The target is a DUF952 domain-containing protein: MSESRRVPERAGGAPAERIYHLTTPGEWAAATAEGAYRFSTRDRTLEEVGFVHCGHREQVLEVAERLYADSAELVLLVIDPGRLGSRVREENLEGGTELYPHVYGPLDLAAVTEAIPIRRESSGPFRLPADL

We start from this 93-residue minibinder: SIRKRLEFLLEILLDAINFLIELAEDAIEDAEERGDKEKVKEFKIALKIAKVLKKVAKFVKKNKDKMSNKELKARLDILFSTLKFIRKWLESN

Backbone model:
Amino acid sequence: MSESRRVPERAGGAPAERIYHLTTPGEWAAATAEGAYRFSTRDRTLEEVGFVHCGHREQVLEVAERLYADSAELVLLVIDPGRLGSRVREENLEGGTELYPHVYGPLDLAAVTEAIPIRRESSGPFRLPADL
Amino acid sequence: SIRKRLEFLLEILLDAINFLIELAEDAIEDAEERGDKEKVKEFKIALKIAKVLKKVAKFVKKNKDKMSNKELKARLDILFSTLKFIRKWLESN
Repeated sequence: MSESRRVPERAGGAPAERIYHLTTPGEWAAATAEGAYRFSTRDRTLEEVGFVHCGHREQVLEVAERLYADSAELVLLVIDPGRLGSRVREENLEGGTELYPHVYGPLDLAAVTEAIPIRRESSGPFRLPADL
Repeated sequence: SIRKRLEFLLEILLDAINFLIELAEDAIEDAEERGDKEKVKEFKIALKIAKVLKKVAKFVKKNKDKMSNKELKARLDILFSTLKFIRKWLESN
């Protein structure tokens, strides 16, 4: 049994690509109290938008600067898409050149494997944790 | 800046409208499969309105450089509210 040749190695890491979501401490606190995350992007709810707007690792800092330039504190949610009960689609925004993962339903809290506070000093840039 | 935020939200809005159109098309197909002729007619109207919403959002995108931050935000708020209304409509049986 030490050789599960039947299970592909990459399939075992098939949710290999984590997806990420930036939120506020207040939104995250509300989600943990309610038992589900029902927001989408800054100041817009899942109900308003229809999906949770997520990103790939390399998109996180750009999104932080585009949406949260006036914020000093955020919470970075690290999401295992294999634990989501909702569909994830990669979509090209009209007028954009990048694909973003959209989650078409609330984020199940069990799918959020880490909730990482991120801060920036003064008006400096946000920085990701070194081990992310 | 607030301008960069509003422009990114406009990009997200357009994605949300594209999803709304797909949702309307799926809702029409589902209603056709169950023979619900009233819902087919109803959802075809919702689809037409969603397509108008897309045209309005594209107009805002084309003309955003002529708008103040306050005007752009106001237009985004209206468009997201309309999106939410149509999506709730499509989700009702």

The site on the target combines a greasy patch, including Val49, Phe51 and Leu67, with charged residues such as Arg44, Glu47, Arg66 and Glu94. The binder lays its first helix across the patch, with its second and third helices contacting the edges. Every structure and binding outcome here is computed rather than measured.

Each design makes swaps in the best binder so far, which we call the reference.

## Design 1

Glu11Met with Leu14Ile is predicted to be neutral. Binder position 11 trades a salt bridge to target Arg66 for packing on target Leu93, while Ile14 still rests against the target's Glu94. The reference stays.

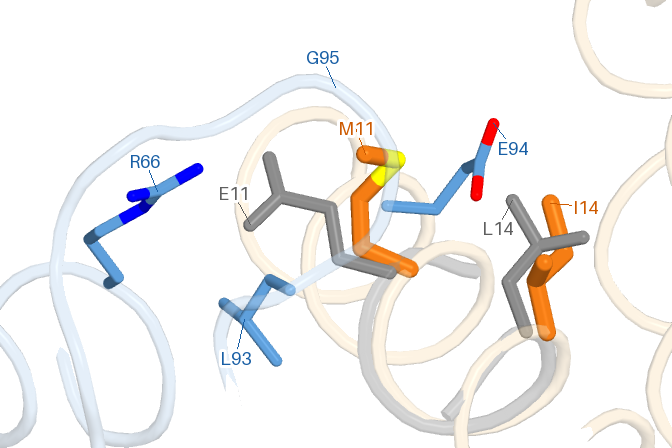
Glu11Met and Leu14Ile near target Arg66, Leu93 and Glu94, with old side chains gray, new ones orange and target residues blue. Each close-up shows one of several predicted models, with close polar atoms joined by dashes; only those that persist from model to model count as bonds in the text.

## Design 2

Ser1Gly with Ile12Leu ranks worse. Binder position 1 hardly reaches the target either way. Leu12 keeps isoleucine's contacts and adds target Val49, but the binder's Phe8 and Leu9 lose packing, so the different branching may unsettle its neighbours.

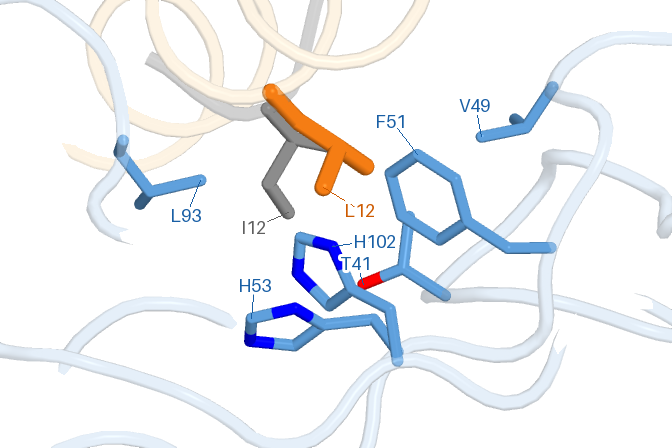
Ile12Leu beside target Thr41, Val49, Phe51 and His53.

## Design 3

Phe80Met and Arg87Lys are predicted to be severely damaging, leaving no reliable pose. In the reference, binder Phe80 lies on target Arg44 and Val49, and binder Arg87 hydrogen-bonds to the backbone of target Glu47. The flat ring, the guanidinium group or both may be hard to replace.

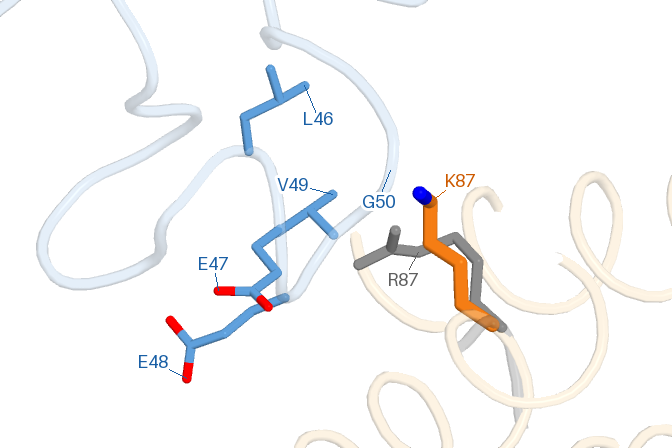
Arg87Lys, laid onto the earlier pose, near target Glu47 and Gly50.

## Design 4

With Ala16Ser and Glu22Arg, predicted affinity is higher. The binder's new serine hydrogen-bonds to the backbone of target Val49. Arg22 gives up a salt bridge to target Arg89, now a like-charged neighbour, but pairs with the target's Glu91 and hydrogen-bonds to its Tyr104. Either swap could supply the gain, and both enter the reference.

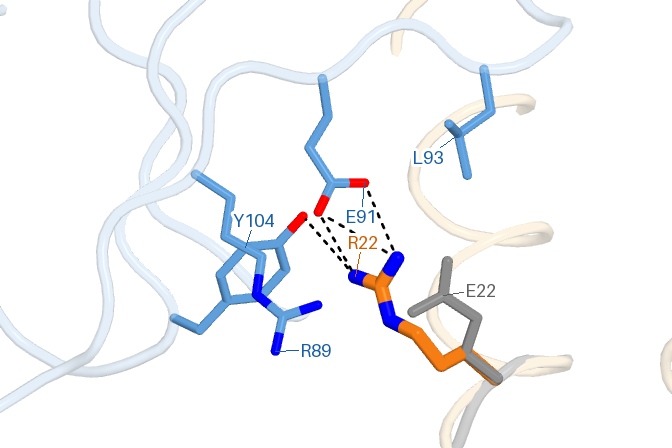
Glu22Arg among target Arg89, Glu91 and Tyr104.

## Design 5

Arg5Asn with Phe8Ile ranks far worse, and the binder cannot be placed with confidence. The original Arg5 packs on target Arg42 and Leu67, while Phe8 nestles among the target's His53, Val63, Arg66, Leu67 and Tyr100. Shorter side chains probably cannot span those surfaces.

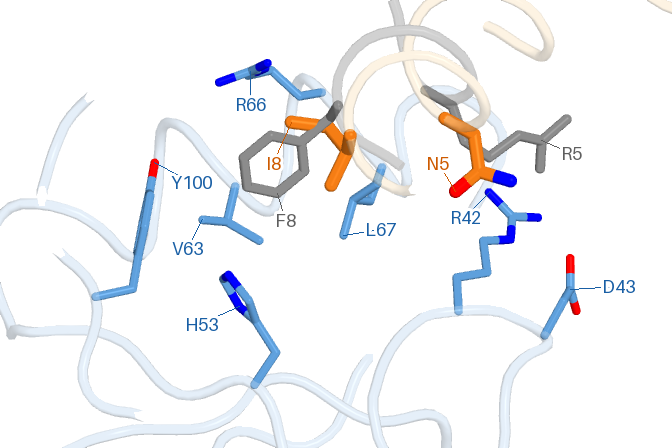
Arg5Asn and Phe8Ile near target Arg42, His53, Arg66 and Leu67.

## Design 6

Ser16Asp with Lys58Met is predicted to be strongly deleterious, with no dependable pose. Aspartate would put a charge against target Val49, without serine's hydrogen-bond donor. Methionine cannot keep binder Lys58's salt bridge to target Glu94. Either could be costly.

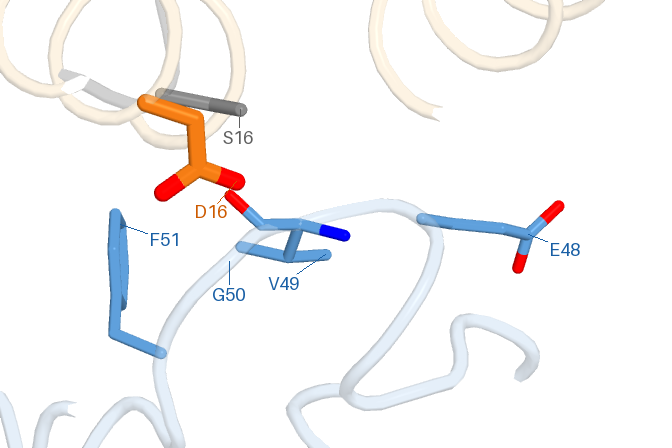
Ser16Asp, laid onto the earlier pose, beside target Val49 and Phe51.

## Design 7

Predicted affinity is much lower with Arg22Tyr and Asp77Lys. The binder loses salt bridges to target Glu91 and Arg44, and both replacements only graze the target. Lysine also brings positive charge toward that arginine, a likely mismatch.

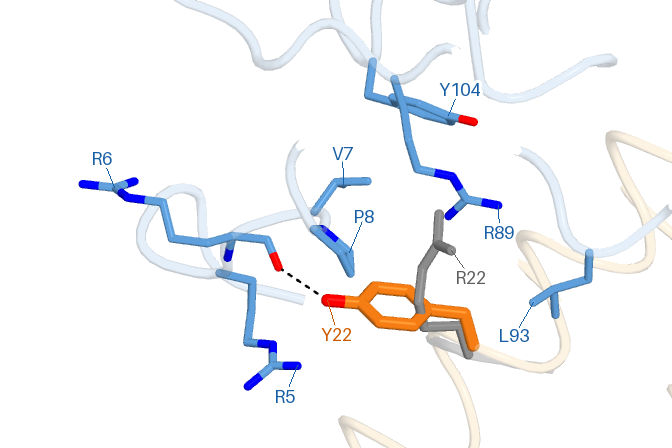
Arg22Tyr near target Arg89, Tyr104 and the stretch from Arg5 to Pro8.

## Design 8

Phe8Leu with Lys84Glu ranks worse. Binder Leu8 still reaches target Arg66 and Leu67, but loses the target's His53, Val63 and Tyr100. Binder Glu84 forfeits the salt bridge to target Glu47 and sits near the equally negative Glu48. Both thinner packing and repulsion may contribute.

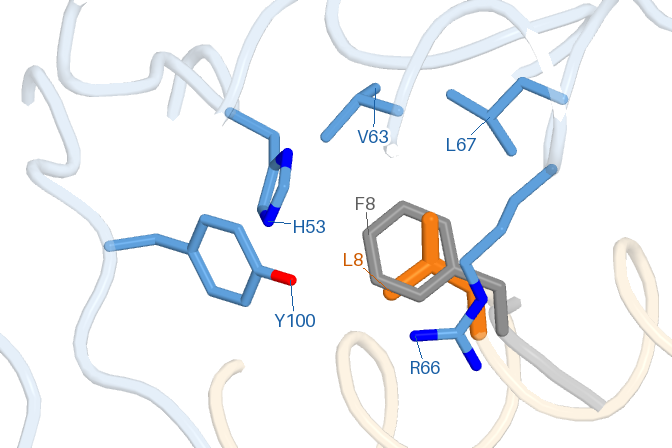
Phe8Leu among target His53, Val63, Arg66, Leu67 and Tyr100.

## Design 9

Ile12Thr and Ser16Trp are predicted to be highly damaging, and no convincing pose emerges. Threonine offers less greasy surface to target Phe51 and His53, while tryptophan probably finds too little room where serine meets the target's backbone.

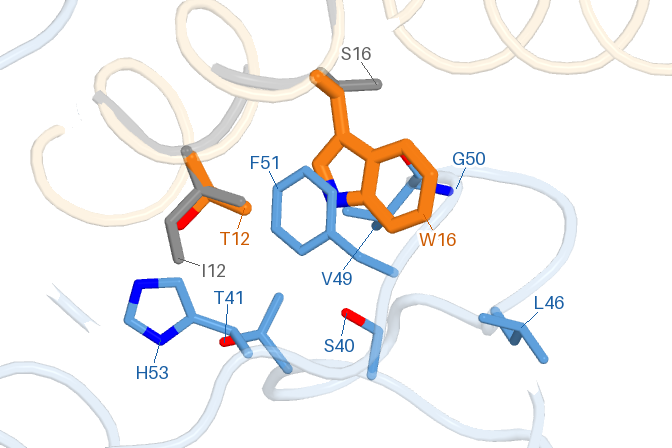
Ile12Thr and Ser16Trp, laid onto the earlier pose, near target Val49, Phe51 and His53.

## Design 10

Leu76Trp with Asp77Tyr ranks far below the reference. Binder Trp76 gains packing on target Arg44, but Tyr77 loses the salt bridge there and finds no stable partner. The binder's Ser16 and Phe80 also stop packing on target Val49, suggesting that the bulk disturbs the fit.

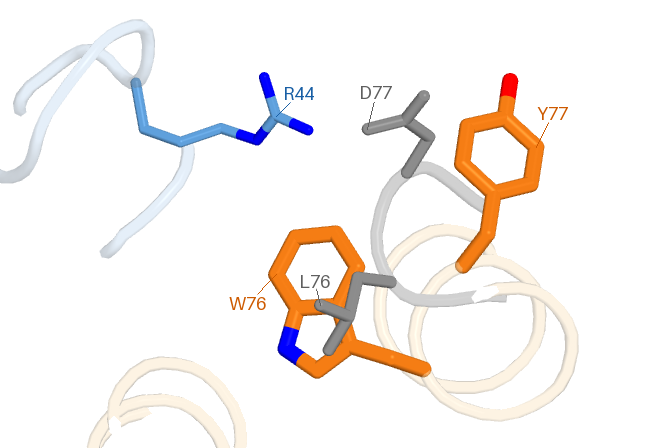
Leu76Trp and Asp77Tyr beside target Arg44.

## Design 11

Phe8Tyr and Leu9Met are predicted to be tolerated, leaving the reference unchanged. Binder Tyr8 keeps most of the ring's packing and hydrogen-bonds to target His53, while Met9 extends to target Arg44. Polar contacts lost elsewhere may offset these gains.

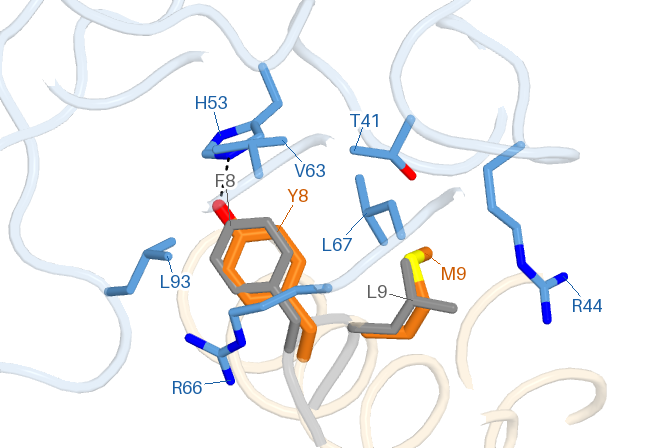
Phe8Tyr and Leu9Met near target Thr41, Arg44, His53 and Leu67.

## Design 12

For Ser16Phe with Phe19Lys, predicted affinity is far lower and the pose is uncertain. Again a ring replaces the binder's small serine, probably crowding target Val49. Lysine also removes the ring that lay on target Gly50 and Tyr104, so we cannot separate the effects.

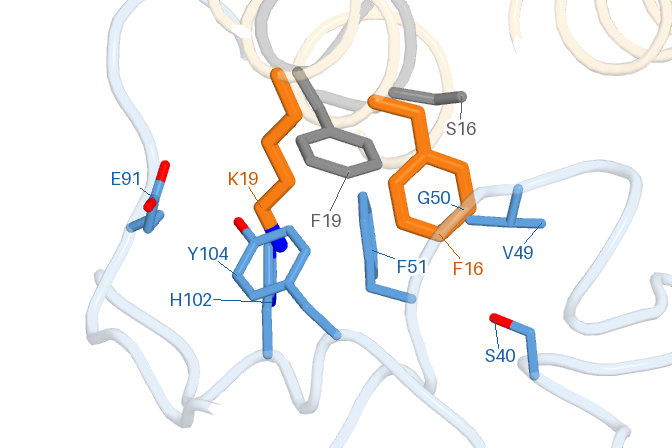
Ser16Phe and Phe19Lys, laid onto the earlier pose, near target Val49, Gly50 and Tyr104.

## Design 13

Asp15Val with Phe19Asn is predicted to be beneficial. Binder Val15 gives up a hydrogen bond to target His102 and packs between the target's Phe51 and Leu93, surroundings that plausibly suit a hydrocarbon better than a charge. The binder's Phe8 and Ile12 now reach that leucine too, and Asn19 still contacts target Tyr104. This becomes the reference.

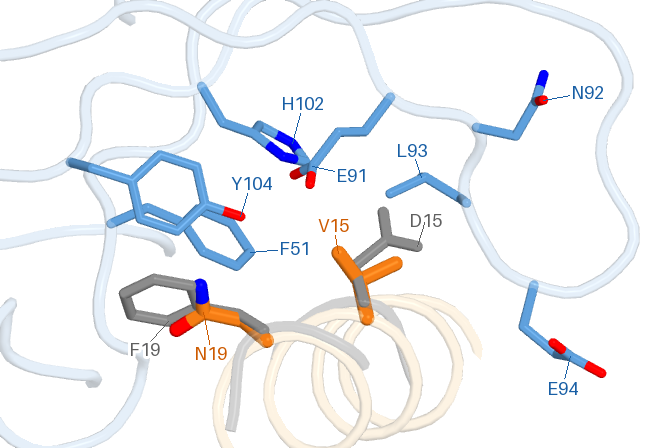
Asp15Val and Phe19Asn near target Phe51, Leu93, His102 and Tyr104.

## Design 14

Asp77Gln with Lys84Tyr ranks worse. Binder Gln77 keeps a hydrogen bond to target Arg44, and Tyr84 packs on target Glu47, but both salt bridges are gone. Neutral side chains seem poorer partners for these charges.

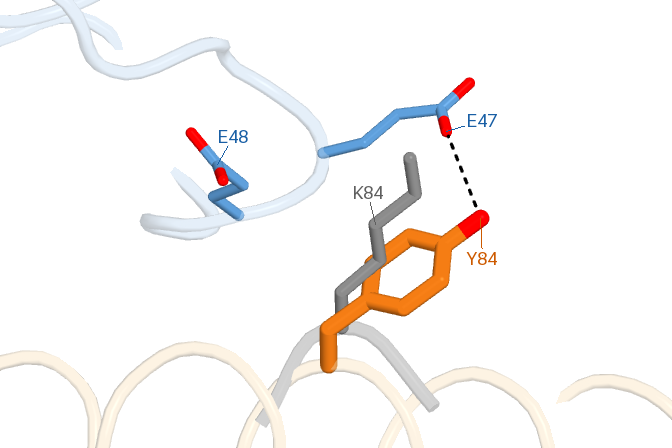
Lys84Tyr beside target Glu47 and Glu48.

## Design 15

Phe8Leu and Val15Leu are predicted to be deleterious. Both binder positions lose target Leu93, and position 8 also loses target His53. Leu15 contacts target Glu91, whose salt bridge with binder Arg22 disappears. The added length at 15 apparently does not make up for the missing ring.

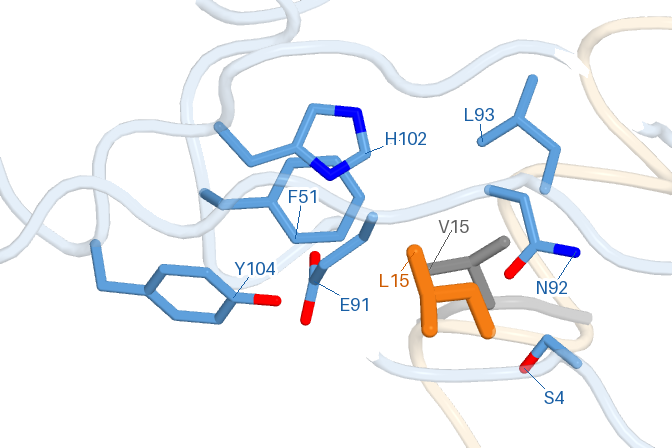
Val15Leu among target Phe51, Glu91 and Leu93.

## Design 16

Predicted affinity is lower with Ser16Ala and Asn69Asp. Binder Ala16 still packs on target Val49 but cannot hydrogen-bond to its backbone. Binder position 69 has no lasting target contact either way, so the missing hydroxyl is the likelier cause.

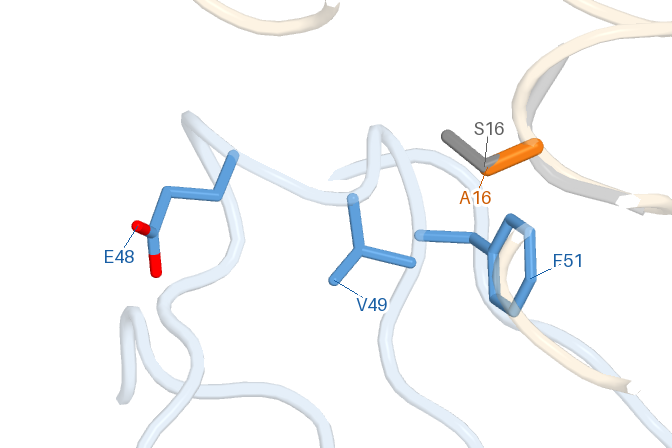
Ser16Ala beside target Glu48, Val49 and Phe51.

## Design 17

Leu9Gln with Glu11Lys is predicted to be advantageous. Binder Gln9 exchanges packing on target Thr41 for hydrogen bonds to the target's Arg42 backbone and to its Arg44, plausibly a better match for this polar edge. Binder Lys11 abandons the salt bridge to target Arg66 and lies against target Glu94, where positive charge may help. Both swaps are kept.

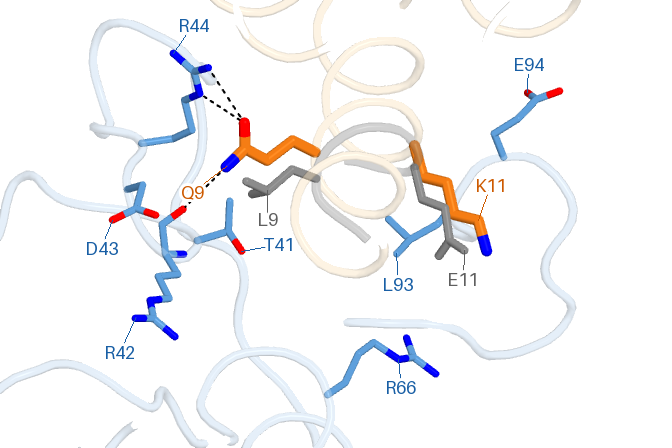
Leu9Gln and Glu11Lys near target Arg42, Arg44, Arg66 and Glu94.

Design 17 is the best overall, ranking far above the start with a confidently predicted interface. It carries Leu9Gln, Glu11Lys, Asp15Val, Ala16Ser, Phe19Asn and Glu22Arg.

Its sequence is: SIRKRLEFQLKILLVSINNLIRLAEDAIEDAEERGDKEKVKEFKIALKIAKVLKKVAKFVKKNKDKMSNKELKARLDILFSTLKFIRKWLESN

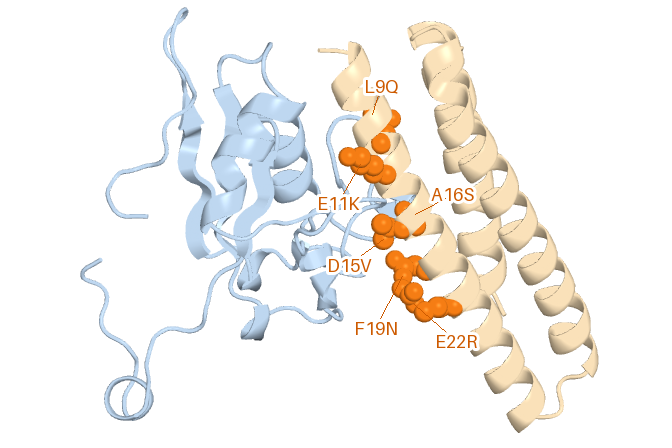
The final complex, with the target pale blue, the binder pale orange and side chains that differ from the start as orange spheres.

So what does this target want? Because the swaps come in pairs, individual preferences remain inferences. At the centre, the predictions favor an aromatic ring at binder position 8, with isoleucine at 12 and valine at 15, together covering the target's Phe51, His53, Leu67 and Leu93. They favor serine at 16, small enough to approach the backbone of target Val49 and able to hydrogen-bond to it.

Around that centre, they favor complementary polar groups on the binder: Gln9 and Asp77 for target Arg44, Arg22 for target Glu91, and Lys84 and Arg87 for the loop and helix around target Glu47. The binder's Arg5 and Phe80 appear worth keeping, while positions 11 and 19 look more adaptable. The predictions argue against losing the ring at 8, putting bulk or charge at 16, and neutralising or reversing the charges at 77 and 84.